Biochemist: A glutamate sits beside an arginine on one strand of this site, offering a binder opposite charges side by side. The target is a FaeA/PapI family transcriptional regulator from Streptomyces.

Target sequence: MIPSDTRLALIDRATDLVGSHRISPTVLTAFVRHLRRCDLDVREWHLTDDFAASAGMTHYQARPALAQLVHTGLVERTAIQRRINRQDRRLIAYRLAPHDAQEGAGQ

Starting nanobody, numbered sequentially: EVQLVESGGGLVQAGGSLRLSCAASGFTISNSGTTWYRQAPGKEREWVAAILDTGRAYYADSVKGRFTISRDNSKNTVYLQMNSLKPEDTAVYYCNVDDLGGTDIAKSYWGQGTQVTVSS

The predicted pose of the binder on its target:
Amino acid sequence: MIPSDTRLALIDRATDLVGSHRISPTVLTAFVRHLRRCDLDVREWHLTDDFAASAGMTHYQARPALAQLVHTGLVERTAIQRRINRQDRRLIAYRLAPHDAQEGAGQ
Amino acid sequence: EVQLVESGGGLVQAGGSLRLSCAASGFTISNSGTTWYRQAPGKEREWVAAILDTGRAYYADSVKGRFTISRDNSKNTVYLQMNSLKPEDTAVYYCNVDDLGGTDIAKSYWGQGTQVTVSS
């Protein structure tokens, strides 16, 4: 469960980004739904389908939504290793950017 | 053809500094995440530092405040600046680059490693 103060800060940031045309209102709605419904550990990395499920989207809709969210800094992405059908795979995974994360941190 | 070439390792006295480089060719590092790992003899490979495609950096507790990871997109290279080196930093250092520009599956590349030896 995402802490209430963190959720409110993320909603405020996302709302500002719609006003500046950095994300679409559809992506904002999906993101807010995700923030309200997600019970996954926010420190862990999650796959596209995890976001899709909590955001109320198909996998196909979630991919461009996550791309917008990554571009704005609300979400970050990396590669993680998962074992699928007895084969190790490097999957692109996502999580909420930490509250104190800025685009300038470590760049 | 994709290649990662690590360099900058060597022998240094405790308290000294080294700068490791991971130079990529055959793909653009700006859409990639880069992680440095190290492995000392007889030990498991250990995560050290990572820089995300957005530029946000993360560090293991054992190196925080002493090591700095950075990326120069114009040179297609990631650096690991290692300051205040200790004998326990002695290891082979590897860079791992994950291309995040694809769909759902990352393409992952590893360097051959560069030796860092810190004498007391």

Where do they meet?

Structural biologist: The nanobody's CDR2 covers that pair, the target's Glu76 and Arg77, while CDR3 follows the target strand bearing Arg90 and Ile92 and reaches nearby helices. These structures and binding effects are computed, so experiments might disagree.

Biochemist: Every mutation is in the nanobody. What does Asp53 to Trp, in CDR2, do?

Structural biologist: The predicted effect is strongly negative. Asp53 forms a salt bridge with the target's Arg77, which a bulky, neutral indole cannot replace, and the mutant has no reliable binding pose.

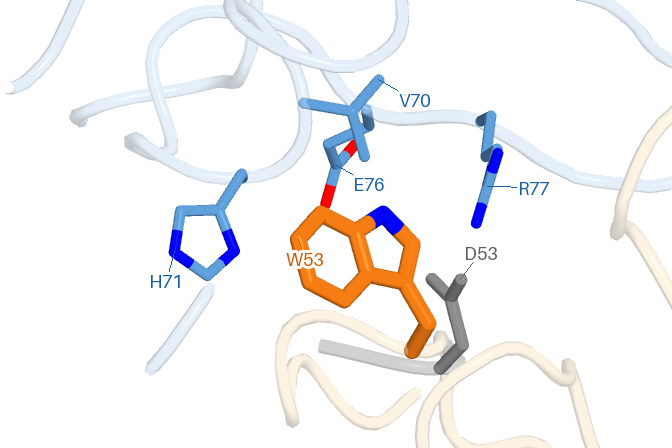
Asp53 to Trp near Glu76 and Arg77, with the old side chain gray, the new one orange and target residues blue. These views use one predicted model apiece and draw its polar contacts as dashes; the text counts only contacts that most of the models share.

Biochemist: Arg56 to Leu in CDR2, with Ala106 to Val in CDR3?

Structural biologist: Strongly negative in the prediction, with no convincing complex. Leucine gives up Arg56's salt bridge to the target's Asp100, and branched valine may crowd the backbone hydrogen bond to the target's Arg90. Either could be responsible.

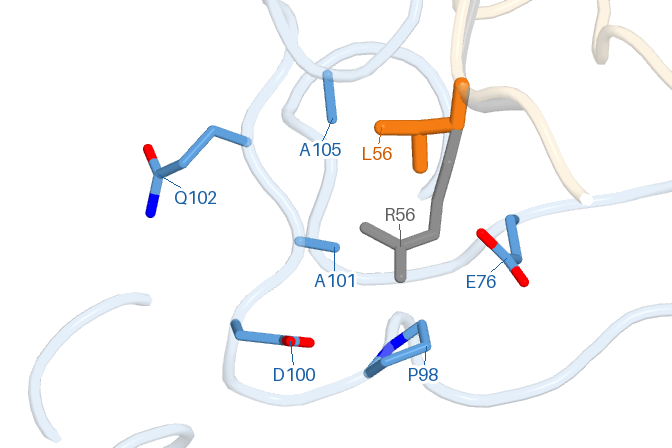
Arg56 to Leu, overlaid on the parent pose near the target's Pro98 and Asp100.

Biochemist: What about Asp98 to Phe, in CDR3?

Structural biologist: That has a large negative predicted effect. Asp98 rests against the target's Ala79 and pairs with its Arg90. Trading that charge for a large ring probably explains why the model cannot place the nanobody confidently.

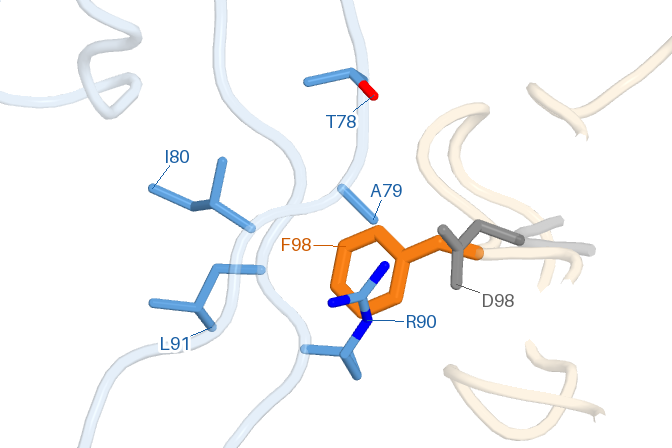
Asp98 to Phe, overlaid on the parent pose near the target's Ala79 and Arg90.

Biochemist: Leu52 to Asp in CDR2, plus Ser108 to Leu in CDR3?

Structural biologist: The predicted effect is sharply negative, and the pose uncertain. Leu52 lies against the target's Glu76, which might repel an aspartate. Ser108 touches the target's Arg90, where leucine might not fit.

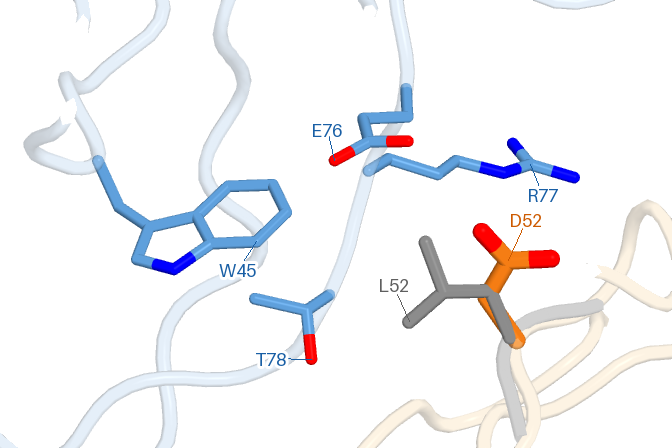
Leu52 to Asp, overlaid on the parent pose near the target's Glu76.

Biochemist: Suppose both Gly55 in CDR2 and Leu100 in CDR3 go to Trp.

Structural biologist: The prediction turns strongly negative, without a trustworthy pose. Gly55 has no lasting contact, but Leu100 nestles against the target's Arg77, Thr78 and Ala79, its backbone hydrogen-bonded to Arg77. Tryptophan could overfill that space, or distort CDR2 at position 55.

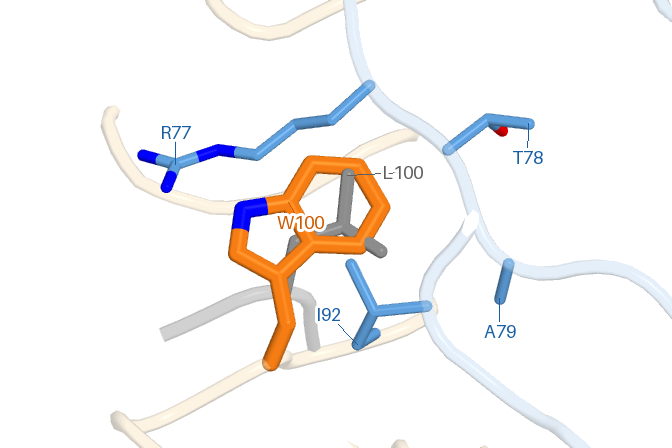
Leu100 to Trp beside the target's Arg77, Thr78 and Ala79.

Biochemist: And Tyr58 to Arg in CDR2, with Asp104 to Asn in CDR3?

Structural biologist: A strongly negative predicted effect, leaving no dependable pose. Tyr58 hydrogen-bonds to the target's Glu76 and Arg95. Asp104 hydrogen-bonds to its helical Thr48 and His59, and pairs backbones with Ile92. Asparagine keeps the shape but loses the charge, which may matter, though both sites change together.

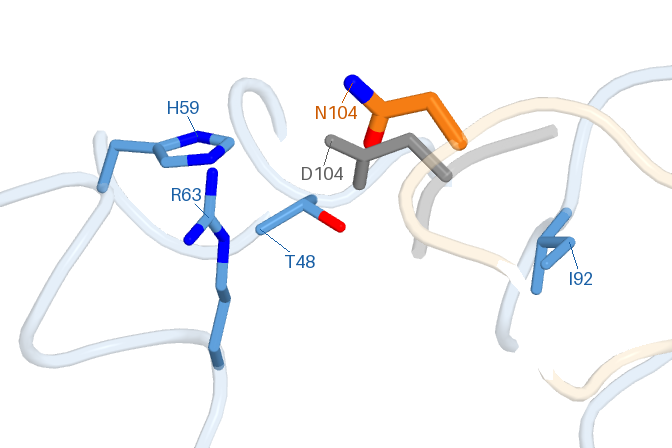
Asp104 to Asn among the target's Thr48, His59, Arg63 and Ile92.

Biochemist: How do Gly101 to Ser and Thr103 to Asp, both in CDR3, fare?

Structural biologist: Their predicted effect is positive, and this mutant becomes the parent sequence. Thr103 simply leans on the target's Arg63, whereas aspartate adds a salt bridge. That may help, though Ser101, which like the glycine stays off the target, could influence the loop's shape.

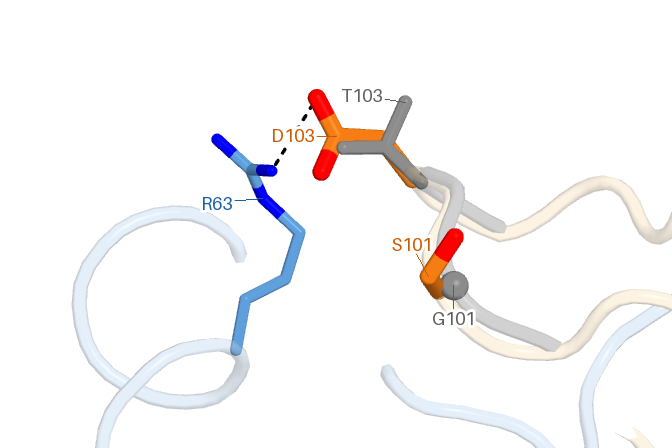
Thr103 to Asp and Gly101 to Ser, with the target's Arg63.

Biochemist: From that parent, Leu52 to His?

Structural biologist: The predicted effect is negative. Histidine replaces leucine's packing on the target's Glu76 with a hydrogen bond and reaches its Trp45, while the nanobody's Arg56 loses touch with the target's Ala101. The contacts don't clearly explain the decline.

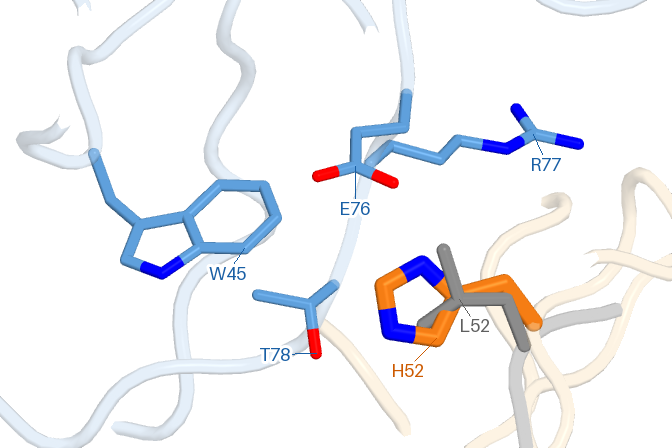
Leu52 to His near the target's Trp45 and Glu76.

Biochemist: Tyr58 to Asn together with Leu100 to Asp?

Structural biologist: Heavily negative, by prediction, with no settled pose. In this parent Tyr58 contacts the target's Glu76, Pro98 and Ala105, a span asparagine probably cannot cover. Aspartate also puts a charge where Leu100 packs against the target strand, which could be costly.

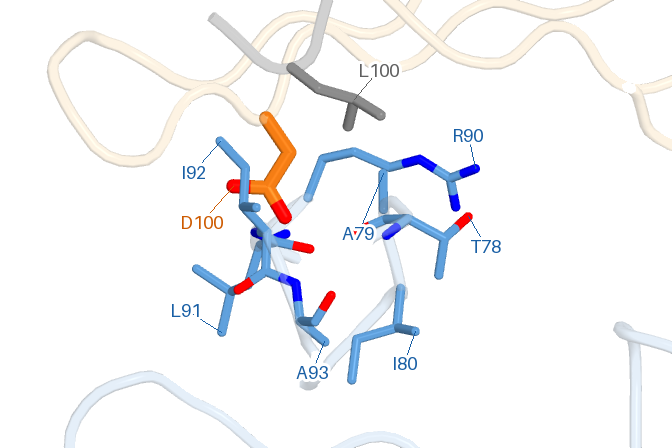
Leu100 to Asp, overlaid on the parent pose near the target's Thr78, Ala79 and Ile92.

Biochemist: What happens with Asp98 to Pro and Asp104 to Glu?

Structural biologist: The predicted effect is very negative, and no credible complex emerges. Proline removes the salt bridge to the target's Arg90 and constrains the backbone. Glutamate keeps its charge, but may be too long for the hydrogen bonds to the target's Thr48 and His59.

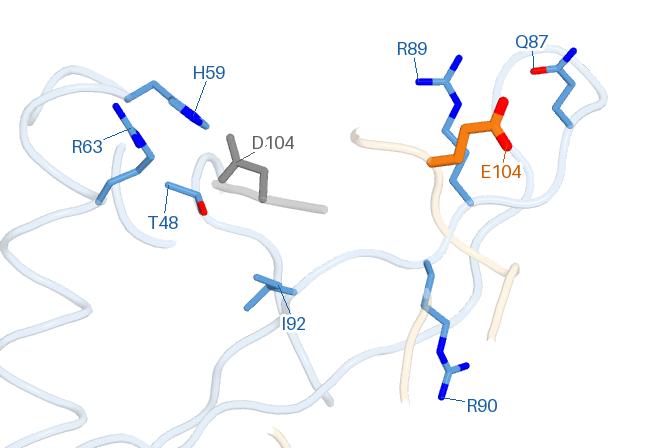
Asp104 to Glu, overlaid on the parent pose near the target's Thr48 and His59.

Biochemist: Take Tyr59 to Trp in CDR2, with Asp104 to Ser and Ile105 to Gly.

Structural biologist: Together they have a strongly negative predicted effect, and the placement is unreliable. Tyr59 and Ile105 only graze the target. Serine may fall short of Asp104's partners, and glycine may loosen the stretch that pairs with the target strand.

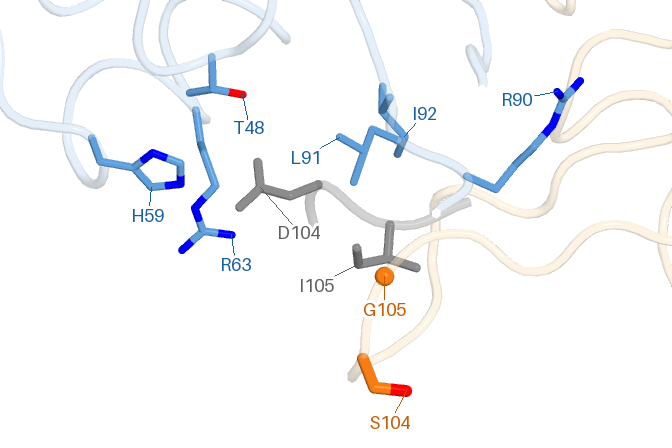
Asp104 to Ser and Ile105 to Gly, overlaid on the parent pose near the target's His59 and Ile92.

Biochemist: Ile105 to Tyr alone?

Structural biologist: The predicted effect is neutral, so the parent sequence stays. Tyrosine lies against the target's Arg89 and Leu91, improving on isoleucine's glancing contact. Losses elsewhere may offset that, including contacts from the nanobody's Asn96 and Ala106 to the target's Arg90.

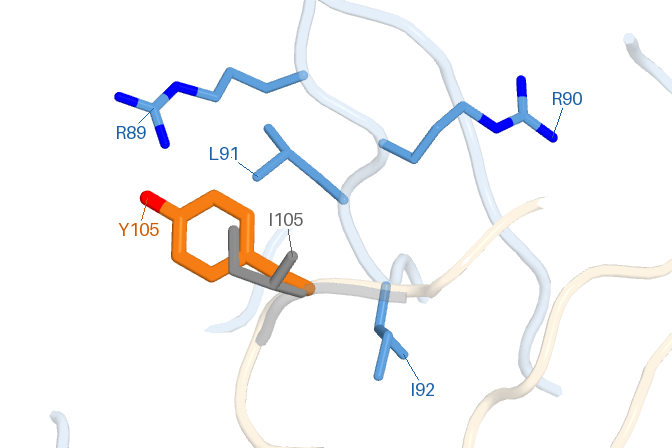
Ile105 to Tyr beside the target's Arg89 and Leu91.

Biochemist: And Leu52 to Thr?

Structural biologist: Essentially no change is predicted, and it isn't kept. Threonine only brushes the target's Glu76, so leucine's packing seems dispensable. Arg56 loses the target's Ala101 here too, so that loss hardly explains the histidine result.

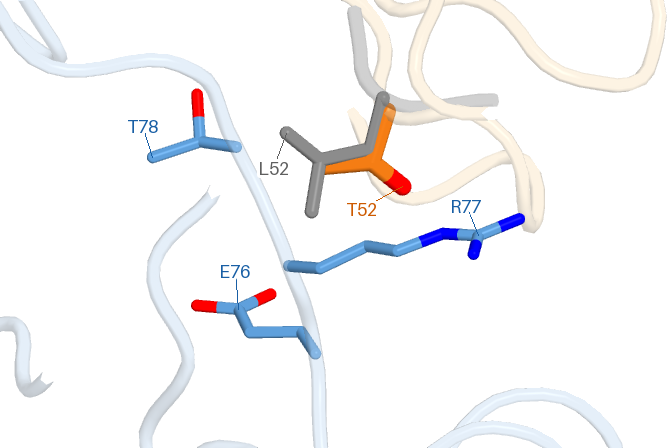
Leu52 to Thr near the target's Glu76, Arg77 and Thr78.

Biochemist: What does Gly33 to Thr do, in CDR1?

Structural biologist: It has a positive predicted effect and gives the new parent sequence. Glycine makes no steady contact, whereas threonine hydrogen-bonds to the target's Thr78, and the nanobody's Leu100 now also meets the target's Ile92. These gains apparently outweigh Asn96 and Ser108 losing their contacts with the target's Arg90.

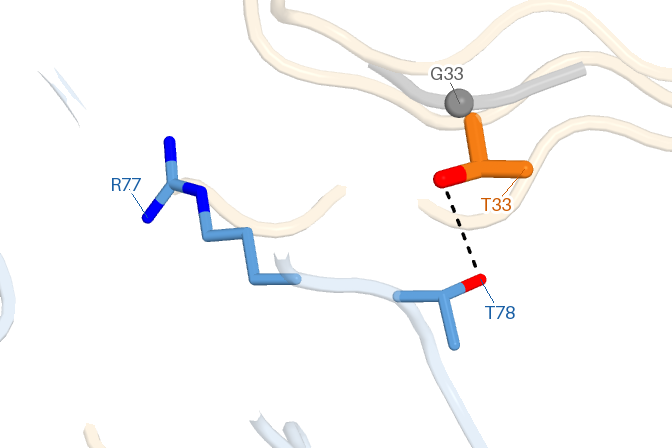
Gly33 to Thr beside the target's Arg77 and Thr78.

Biochemist: On that background, Arg56 to Leu, Asp98 to Asn and Leu100 to Phe?

Structural biologist: The predicted effect is strongly negative, with the binding mode unresolved. The mutations remove salt bridges from Arg56 to the target's Glu76 and from Asp98 to its Arg90, and put a rigid ring in Leu100's niche. Their shares cannot be separated.

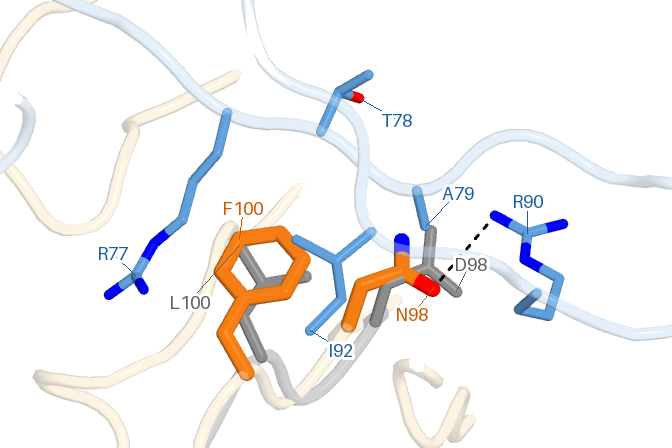
Leu100 to Phe and Asp98 to Asn near the target's Ala79, Arg90 and Ile92.

Biochemist: Tyr58 to Asp, with Asp103 to Pro?

Structural biologist: About neutral in the prediction, and the parent sequence stands. Asp58 loses tyrosine's hold on the target's Glu76, Pro103 touches its Arg63 without a salt bridge, and the nanobody's Arg56 approaches the like-charged target Arg95. The contacts don't explain this tolerance, but neither lost interaction looks essential.

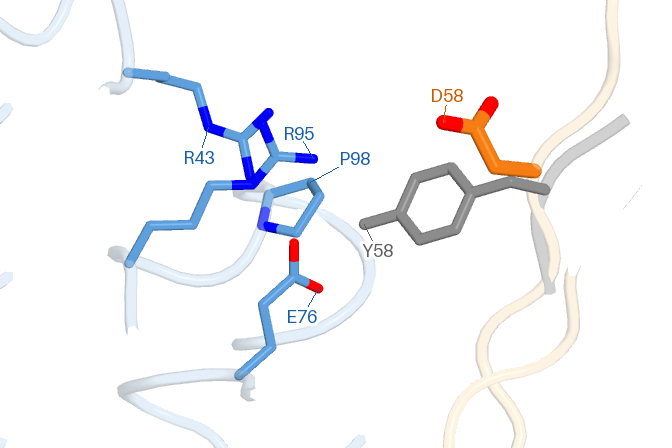
Tyr58 to Asp near the target's Glu76 and Arg95.

Biochemist: How about Ile29 to Val in CDR1, Thr54 to Asn in CDR2, and Ile105 to Arg?

Structural biologist: The predicted effect is positive, and all three enter the parent sequence. Thr54 merely skims the target's Val70, while asparagine hydrogen-bonds to its Glu76, a plausible source of the gain. Position 29 remains off the interface, and Arg105 sits near the target's Arg89 despite their like charges. No mutation can be credited alone.

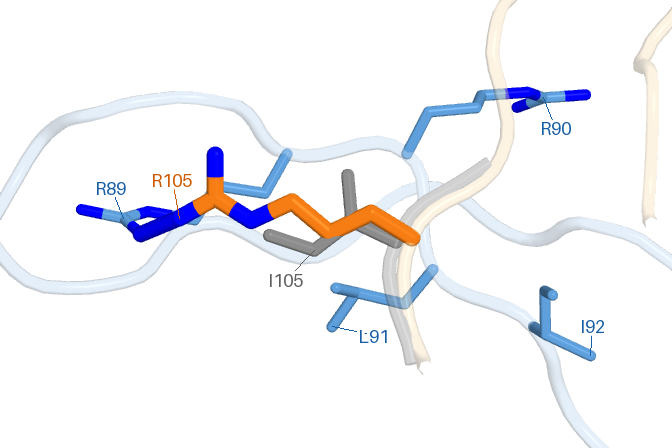
Ile105 to Arg beside the target's Arg89, Arg90 and Leu91.

Biochemist: What about Asp53 to Tyr?

Structural biologist: A large negative effect is predicted. Tyrosine packs against the target's Val70, Glu76 and Arg77 and hydrogen-bonds to its Val75 backbone, but the salt bridge to Arg77 is gone. Taken with the tryptophan result, this suggests that aromatic surface cannot replace the small acid.

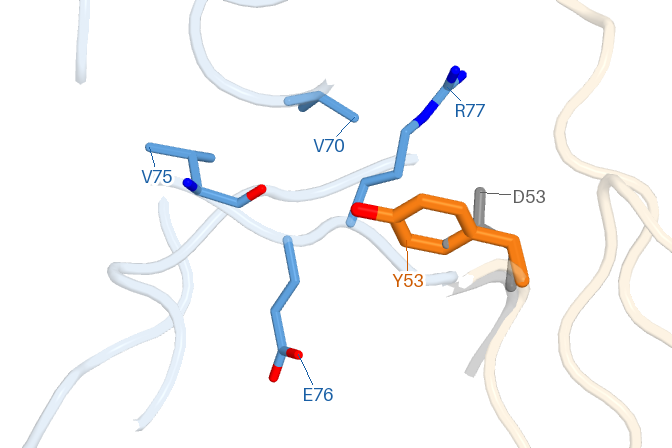
Asp53 to Tyr among the target's Val70, Val75, Glu76 and Arg77.

Biochemist: And Arg56 to Pro, Tyr58 to His and Tyr59 to Val?

Structural biologist: The predicted effect is strongly negative. Position 56 leaves the target's Pro98, His58 loses tyrosine's hydrogen bonds to its Glu76 and Arg95, and position 59 stays out of contact. The pose shifts, breaking the links from the nanobody's Asn54, Leu100 and Asp104 to the target's Glu76, Arg77 and Arg63, respectively. Reshaping CDR2 seems to disturb CDR3 too.

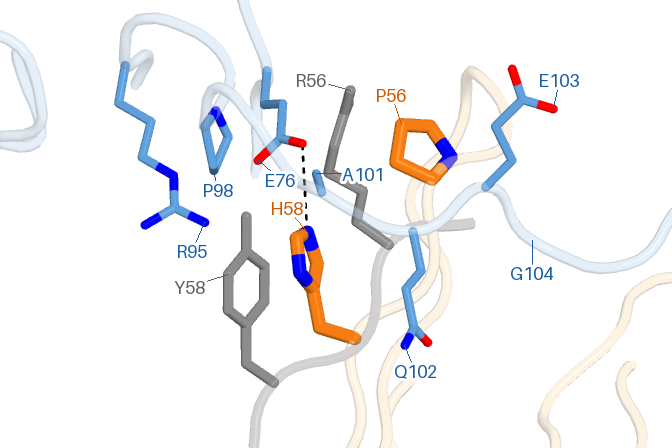
Tyr58 to His and Arg56 to Pro near the target's Glu76, Arg95 and Pro98.

Biochemist: Which design comes out best overall?

Structural biologist: The parent sequence carrying Val29, Thr33, Asn54, Ser101, Asp103 and Arg105. Its predicted binding is far better than the starting design's, with moderate confidence in the interface.

Final sequence: EVQLVESGGGLVQAGGSLRLSCAASGFTVSNSTTTWYRQAPGKEREWVAAILDNGRAYYADSVKGRFTISRDNSKNTVYLQMNSLKPEDTAVYYCNVDDLSGDDRAKSYWGQGTQVTVSS

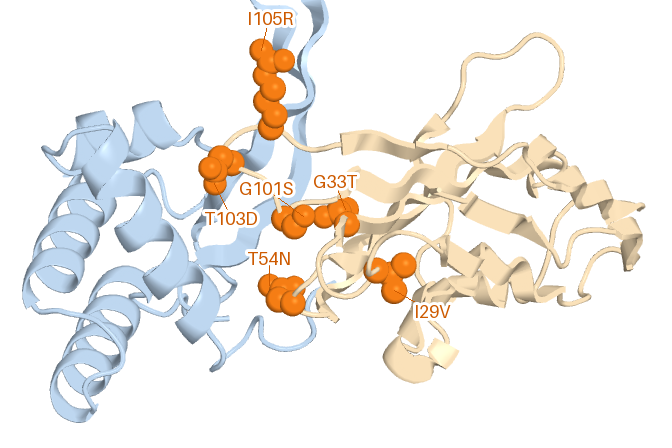
The final complex, with the target pale blue, the nanobody pale orange and side chains differing from the start as orange spheres.

Biochemist: So what does this target want from a binder?

Structural biologist: The predictions favor small acids facing its arginines: binder Asp53 at Arg77, Asp98 at Arg90, and Asp104 among Thr48, His59 and Arg63. They favor leucine at binder position 100, against the target's Arg77 to Ala79 and Ile92, with the backbones of binder residues 104 and 106 paired to the target strand. Small polar side chains, the binder's Thr33 and Asn54, suit the target's Thr78 and Glu76.

Binder positions 103 and 105 look more flexible, position 58 sometimes is, and position 52 accepts leucine or threonine. The predictions disfavor aromatics at 53 or 98 and histidine at 52. Replacing the binder's Arg56, Leu100 or Asp104 also looks risky, although that evidence comes only from combined mutations.